Side-chain changes in a minibinder against RspR

A tryptophan, set in a helix just ahead of a largely hydrophobic loop, marked the binding site on RspR, an HTH-type transcriptional repressor from Pseudomonadota. The structures and binding effects described here were computed, and would need experiments to confirm them.

Target sequence: MGGRAGHKPCPDDVPHGIPRRSREDKHQMKAPSNLITGEVRTKIRGMILASELKPGQRLIEDDLIQLLGVGRTPVREALLILQGEGFIARNRGWEVQGVDHLQVNAIFESRAAIEAETARLAARKITPEACDALAALIEQMEPSTHLPRLALNRLNSEFHELIVKAADNVVLTQFHERIQFYYWALRIPVMFSDEQLSATNAQHRELLDALRAHDEVRATQIARHHVETTMGIVEPALPR

Starting binder, 65 residues: MEELFQEVLDAFGVRNPPPRLYREMRATAKKIYDRLAAGGLTEEAKRLIRIEAARRIWDIVRFSF

A model of the two together, with the target as the first chain:
């Protein structure tokens, strides 16, 4: 994944079924509106993440135009992009993508499947050097280090990114990125206690043991269980 | 500052956070507030504080895997 070539994984092959953006298809929109559109998209996304624009909230183009001090065209273009990214839905007008219980279950089931297969392939292909890097991350994530949660989240992301890299499957990586986006779009805060942090890091150690042993079956089972553990932690925070 | 911070927590549905996590989120929000409200707590300053605090607090409470 890592190219700065401006290519996003385009998922016309996957979750459906939002057409991918094409800058060539937008020639009539002029280059200046493309720069402004990117800025408007970023601002609206920030407002959604900040909950200034709440899930399910109707979005009126004129209100956004006035609020952001920009023209209608960049607002419309930004909303179309955000719709394709899953932050905005079209339902007789624009609205912020909502969250419901049924979507949560489907997203977690799909994530468990993708993480399990990612772990299986990683177990097959992983190098001793990658295992050593994972071990170092696990050590840093021990609760006794007392790191701020922001630092723990960065280490956890790095741990899982190394596993995705070890799986070495560009198509599966694209699915992993898409399901991660869907999960984050649910906007579920994760409130680990110290005990829960210790338990999830113990699962990281179990997974590393399976990876070192090239044990595809065990890696699959541990990765699936790891997702299920997280669902059990976040499920009580879901609105009913 | 307390009102704005509570608004951000409510928006994320953060309830009963562990004390260490709460202190981290609050310290982060206070740092942003002190910087952006230094010239006065205008309505624009309040909007910028909410946006930046929400982004930073989301980075603290989100999880990746």
């Amino acid at each position: 994944m890592g190219g700065r070539a401006g290519h996003k994984p385009c998922p016309d092959d996957v979750p459906h079924g939002i057409p991918r953006r094409s800058r060539e298809d937008k020639h009539q929109m002029k280059a200046p509106s493309n720069l402004i559109t990117g800025e408007v998209r970023t601002k609206i996304r920030g407002m959604i993440l900040a909950s200034e624009l709440k899930p399910g909230q109707r979005l009126i183009e004129d209100d956004l135009i006035q609020l952001l001090g920009v023209g209608r065209t960049p607002v419309r273009e930004a909303l179309l992009i955000l719709q394709g990214e899953g932050f905005i839905a079209r339902n007789r007008g624009w609205e912020v993508q909502g969250v419901d219980h049924l979507q949560v279950n489907a997203i977690f089931e799909s994530r468990a499947a993708i993480e399990a297969e990612t772990a299986r392939l990683a177990a097959r292909k992983i190098t001793p050097e990658a295992c050593d890097a994972l071990a170092a991350l696990i050590e840093q994530m021990e609760p006794s280090t007392h790191l701020p949660r922001l630092a723990l989240n960065r280490l956890n992301s790095e741990f899982h990114e190394l596993i995705v890299k070890a799986a070495d499957n560009v198509v599966l990586t694209q699915f992993h990125e898409r399901i991660q986006f869907y999960y984050w779009a649910l906007r579920i805060p994760v409130m680990f206690s110290d005990e829960q942090l210790s338990a999830t890091n113990a699962q990281h150690r179990e997974l590393l043991d399976a990876l070192r042993a090239h044990d595809e079956v065990r890696a699959t089972q541990i990765a699936r269980h790891h997702v299920e553990t997280t669902m059990g932690i976040v499920e009580p925070a879901l609105p009913r | 500052m307390e009102e704005l911070f509570q608004e951000v927590l409510d928006a994320f549905g953060v309830r009963n956070p562990p004390p260490r996590l709460y202190r981290e989120m609050r310290a982060t929000a206070k740092k942003i507030y002190d910087r952006l409200a230094a010239g006065g707590l205008t309505e624009e300053a309040k909007r910028l504080i909410r946006i930046e605090a929400a982004r930073r607090i989301w980075d603290i409470v989100r999880f990746s895997f």

The binder initially met that tryptophan, the target's W184, with its third helix and C-terminal tail. Each step was made on the best design so far, called the baseline, and compared with it.

Step 1 combined F12L in helix 1 with F63P in the tail. F12 had grazed the target's R187 and P189, while F63 had rested against its N156, V190 and F192. Under these changes, the predicted interface became much stronger, and both were kept. L12 lay against target L49, and P63 against target Y183, W184 and V190, retaining a backbone hydrogen bond to W184. The binder's A11, I51 and A54 also reached the target helix carrying L49. Better packing there and a stiffer tail may both have helped, but their effects were not separated.

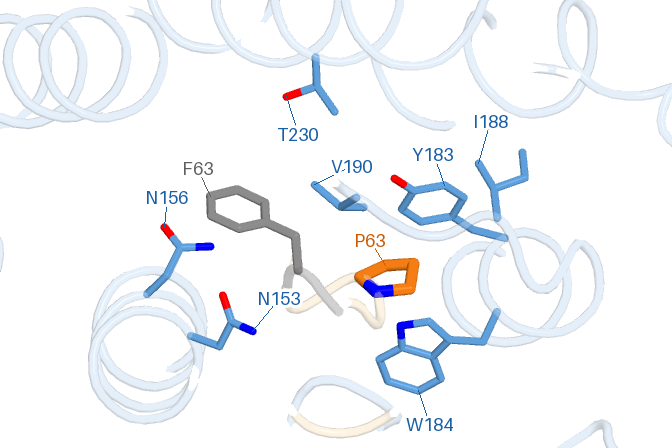
F63P beside target Y183, W184 and V190, with the old side chain gray, the new one orange and target residues blue. Here and below, any dashes link polar atoms that lie close in one sampled model; only those that persist from model to model count as bonds in the text.

Step 2 made R35M in helix 2 and L48T in helix 3, where neither residue had lasting contact with the target. With these in the binder, predicted affinity fell sharply, and the baseline stayed. The new residues were also out of contact, and binder P18 left target S193. The contacts explained little, though threonine may have destabilized helix 3.

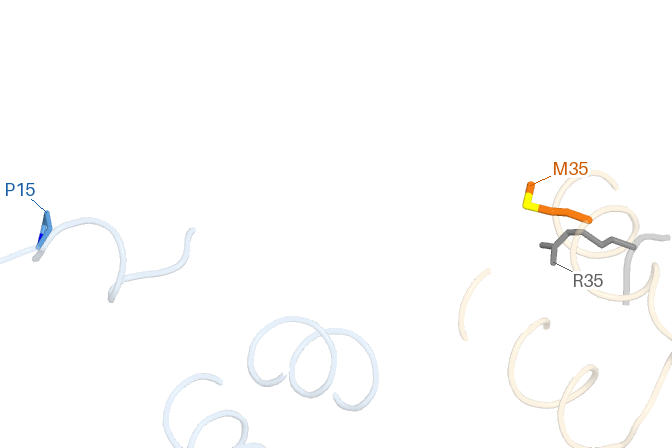
R35M, with target P15.

Step 3 was S64N in the tail. The serine had touched target N153 and hydrogen-bonded to N156 and, through its backbone, S157. With this change, binding was expected to be far poorer, and it was dropped. Asparagine only skimmed those residues, and the binder's neighboring F65 lost its hold on target R111, E115 and H160. The larger side chain probably displaced the end of the tail.

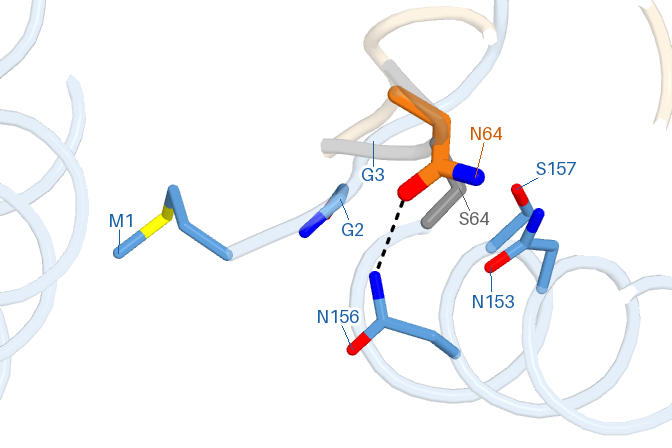
S64N, with target N153, N156 and S157.

Step 4 paired P18F, in the loop before helix 2, with E24D within that helix. P18 had lain on target M191 and S193, while E24 had touched target P148 and hydrogen-bonded to the backbone of R149 and L150. The binder bearing both greatly underperformed the baseline in the prediction and was set aside. It could not be placed reliably on the target. Aspartate may have been too short to reach the backbone, or phenylalanine too bulky for the loop.

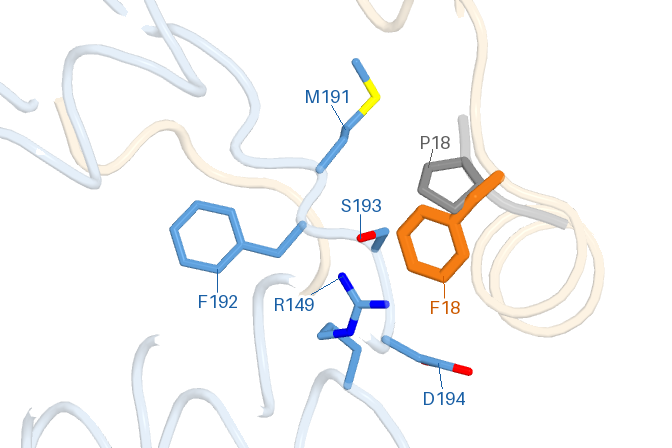
P18F overlaid on the baseline's pose, with target M191, F192 and S193.

Step 5 made R55D and V61L in helix 3. R55 had touched target T42 and formed a salt bridge with target D12. V61 had sat on target P189, sharing a backbone hydrogen bond with V190. Per the model, binding moved upward, and the pair entered the baseline. L61 kept the valine's contacts, while D55 gained a salt bridge and a backbone hydrogen bond to target R45. Removing a long, positive side chain from beside that arginine plausibly helped, although the leucine may have contributed.

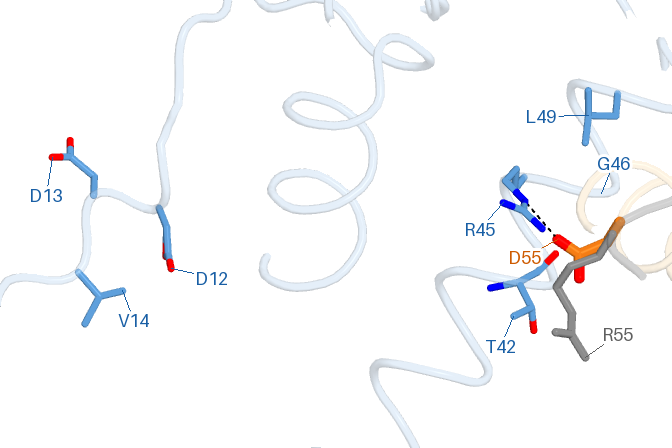
R55D, with target D12, T42 and R45.

Step 6 changed the binder by L12P and I51F. L12 had touched target L49, and I51, in helix 3, had covered target G46 and M47. What followed was a severe impairment of predicted binding, so neither was kept. No trustworthy bound arrangement emerged. Proline could have broken helix 1, and the ring could have crowded the close approach to the target's glycine.

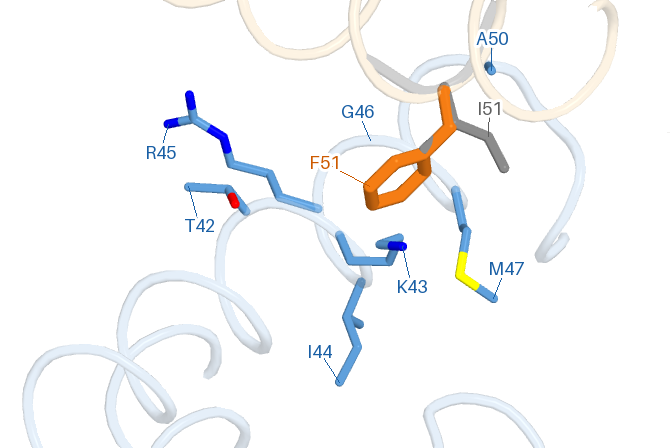
I51F overlaid on the baseline's pose, with target G46 and M47.

Step 7 was R47K in helix 3, where arginine had formed a salt bridge with target E52. Under this change, the modelled interface became neither clearly stronger nor weaker, and R47 stayed. Lysine still touched E52, while the binder's R50 took over the salt bridge, which probably compensated.

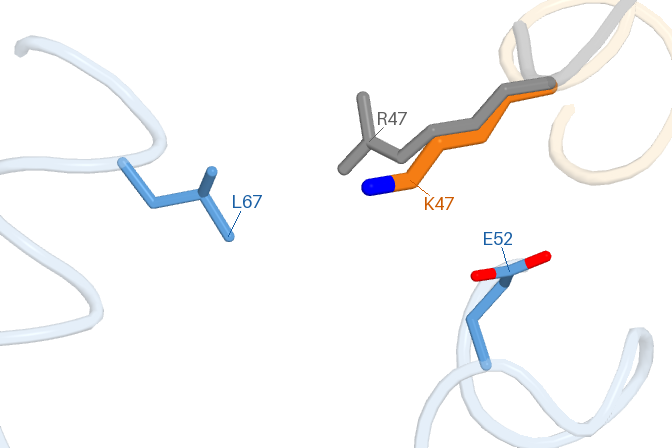
R47K, with target E52 and L67.

Step 8 combined L12S with I60V in helix 3. L12 had rested on target L49, and I60 on target R149, with a backbone hydrogen bond to N153. When both went in, computed affinity fell steeply, and they were discarded. The binder's placement was too uncertain to read contacts from. Both changes removed nonpolar surface, which may have loosened the interface or the fold.

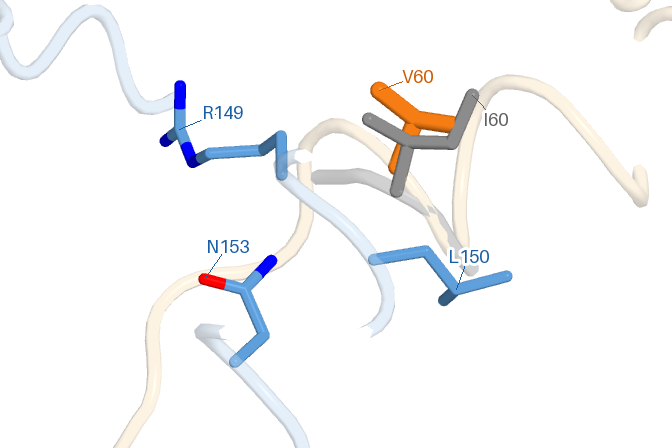
I60V, with target R149, L150 and N153.

Step 9 made R50E and D59L in helix 3. R50 had only brushed target A50, whereas D59 had formed a salt bridge with target R45. Binding was predicted to be much poorer with this pair, and the baseline stood. The binder shifted, losing contacts with target L49, A50 and E52. Its E50 found no stable partner, and L59 made only glancing contacts. Loss of the bridge was a likely cause, as was a new negative charge near target E52.

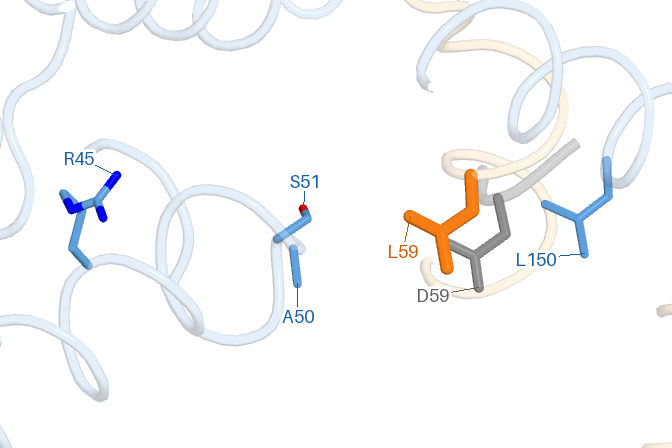
D59L, with target R45, A50 and L150.

Step 10 paired P17V in the loop with A54S in helix 3. P17 had grazed target M191, and A54 had nestled against target L49 and A50. In the model, this binder fell far short of the baseline and was dropped. V17 remained peripheral, S54 kept only L49, and binder A11 also lost target A50. A hydroxyl may have suited that nonpolar patch poorly, or the loop may have needed proline's rigidity.

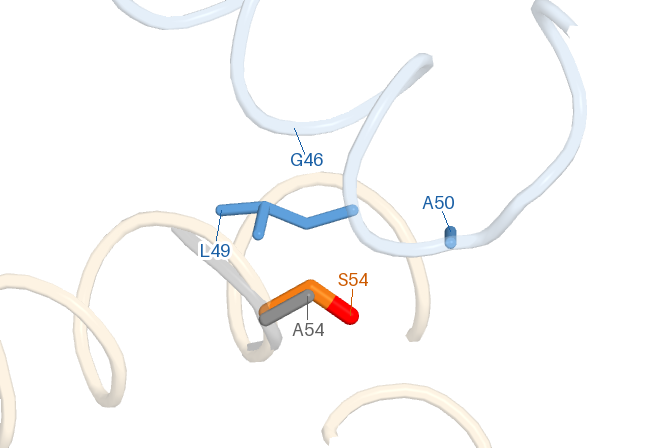
A54S, with target G46, L49 and A50.

Step 11 was I51T alone, replacing the isoleucine that lay over target G46 and M47. Modelled binding moved downward, so I51 stayed. Threonine kept both contacts and added target E52, suggesting that a smaller, more polar side chain covered the same patch less effectively.

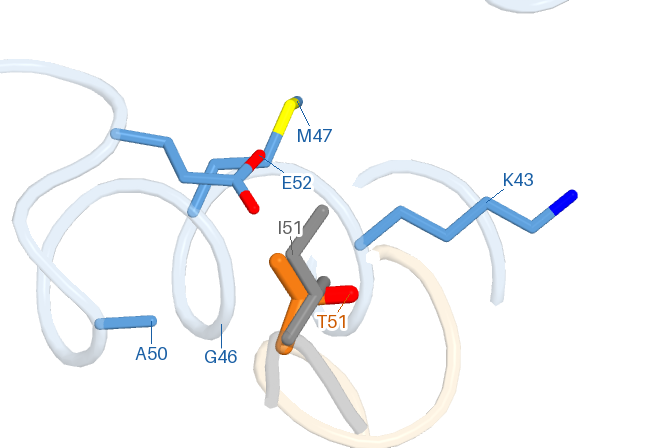
I51T, with target G46, M47 and E52.

Step 12 changed the binder by D55S, at the aspartate that had touched target T42 and paired with R45. An enhancement of predicted binding followed, and S55 joined the baseline. Serine hydrogen-bonded to R45 and to the backbone of T42. The binder's D59 and R62 gained salt bridges to target R41 and E85, respectively. A compact hydrogen-bonding group apparently served position 55 better than either charge.

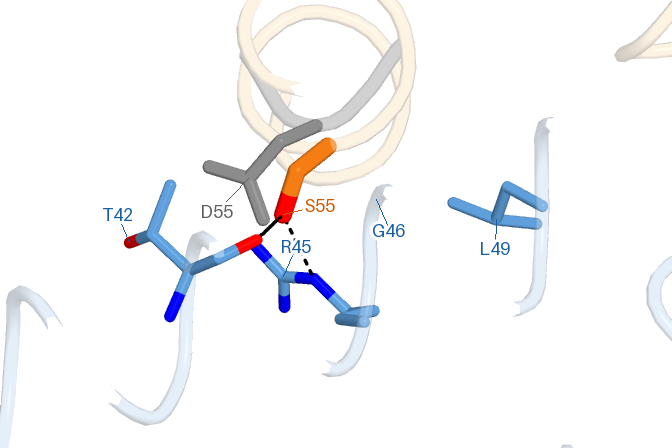
D55S, with target T42 and R45.

Step 13 combined R47D and I51R. R47 had paired with target E52, and I51 had contacted target K43, G46, M47 and E52. Under these changes, the computed interface became much weaker, and neither was retained. R51 formed its own salt bridge to E52, but D47 put a like charge beside that glutamate, and binder D59 lost target R41. Repulsion, a charge on the nonpolar patch, or both probably outweighed the new bridge.

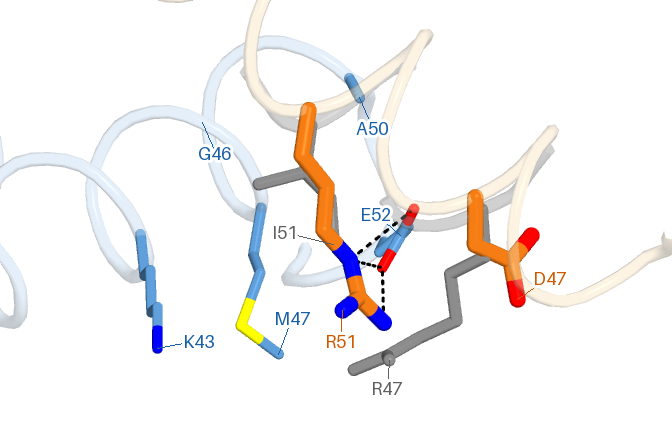
I51R and R47D, with target G46, M47 and E52.

Step 14 was D59E, lengthening the acid that had bridged target R41 and R45. With glutamate in place, predicted affinity fell, and D59 stayed. Both bridges survived, but binder F65 lost target R111, H226 and V227. Accommodating the extra methylene may have pulled the tail out of position.

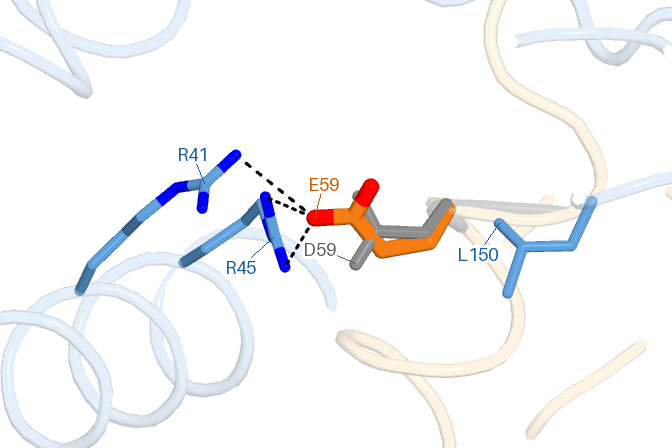
D59E, with target R41 and R45.

Step 15 made R15M in the loop and L61F. R15 had skimmed target M191, while L61 had held target P189 and the backbone of V190. With both made, binding was expected to be far poorer, and they were rejected. Neither new residue kept a lasting contact, the binder moved, and its W58 left target R187, I188 and P189 for W184. The ring was perhaps too large for position 61, though it was not tested alone.

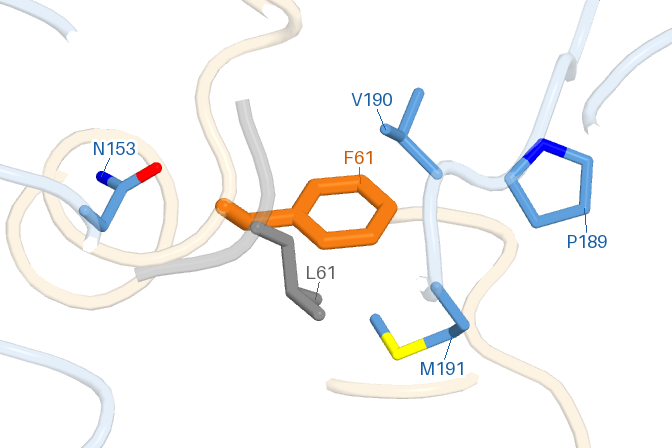
L61F, with target P189, V190 and M191.

Step 16 introduced I51H and R56H in helix 3. I51 had covered the patch around target G46 and M47, and R56 had leaned on target T42. The resulting binder was predicted to underperform the baseline by a wide margin and was not kept. H51 hydrogen-bonded to target E52, but H56 scarcely reached T42, and binder F65 left target H226 and V227. Polarity at position 51 may again have been costly, alongside the shorter reach at 56.

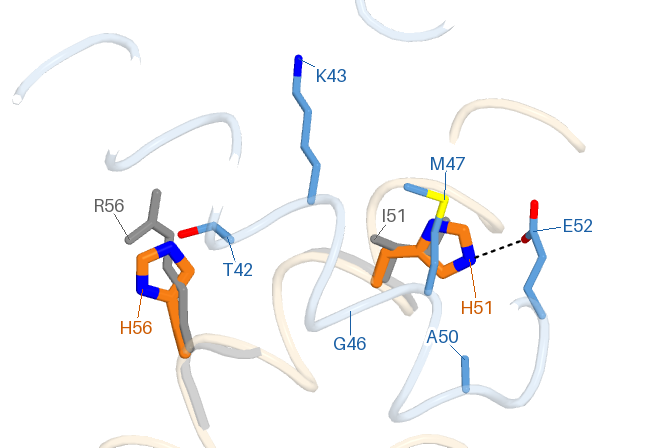
I51H and R56H, with target T42, M47 and E52.

Step 17 was L36H, at a helix 2 position with no regular target contact. Per the model, binding moved neither up nor down appreciably, and L36 stayed. Histidine made no contact either, which probably explained the tolerance.

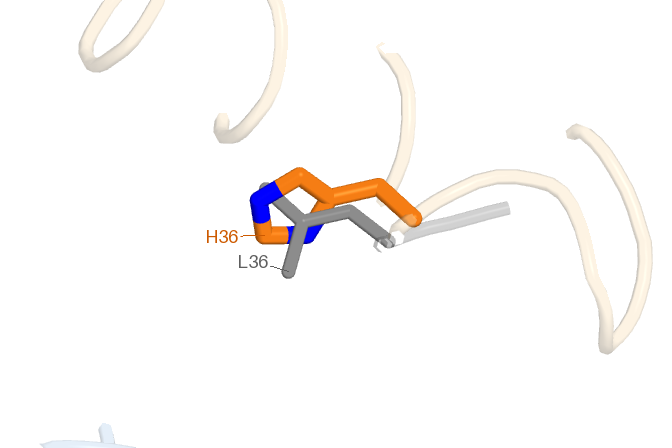
L36H, with no target residue near enough to draw.

Step 18 changed the binder by L21F in helix 2 and F65L at the C-terminus. L21 had touched target R149 and M191. F65 had sat among target E115, H160, H226 and V227, its backbone bonded to R111. Predicted binding was impaired, and the baseline stood. F21 traded target M191 for F192 and L197, while L65 settled against target R111, Q180 and Y183. Leucine may have filled the ring's pocket poorly, but either change could have been responsible.

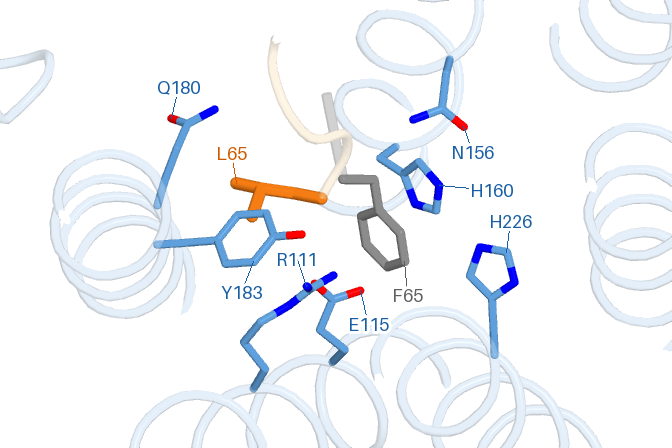
F65L, with target R111, H160, Y183 and H226.

The best design overall came from step 12. It carried F12L, R55S, V61L and F63P relative to the start and was predicted to bind far better, with a confidently modelled interface.

Final sequence: MEELFQEVLDALGVRNPPPRLYREMRATAKKIYDRLAAGGLTEEAKRLIRIEAASRIWDILRPSF

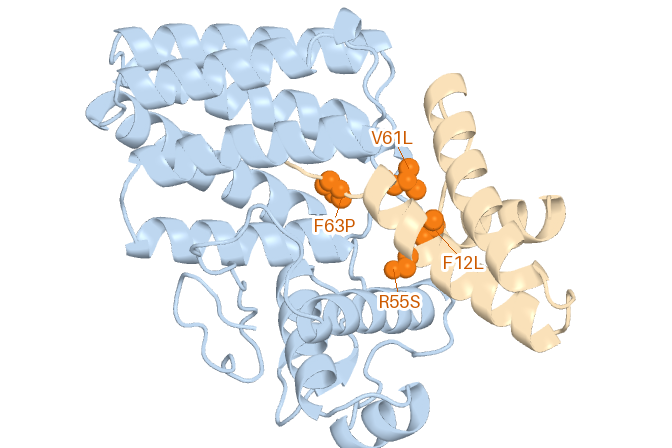
The final complex, with the target pale blue, the binder pale orange and side chains that differ from the start as orange spheres.

Against the target helix running from R41 to A50, the predictions favored nonpolar binder residues L12, I51 and A54, flanked by a positive charge at 47, a small hydrogen-bonding serine at 55 and aspartate rather than glutamate at 59. The binder's W58 spanned that helix and the target loop around P189, where the medium-sized aliphatic L61 also sat, while its L21, E24 and I60 held target R149. In the tail, the favored pattern was proline at 63 against target W184, a small serine at 64 and an aromatic ring at 65.

The predictions disfavored polar or bulky residues at binder position 51, longer side chains at 59 and 64, proline or serine at 12, a ring at 61 and acids near target E52. Of these preferences, only those against I51T, D59E and S64N rested on single changes, and the rest were inferred from pairs.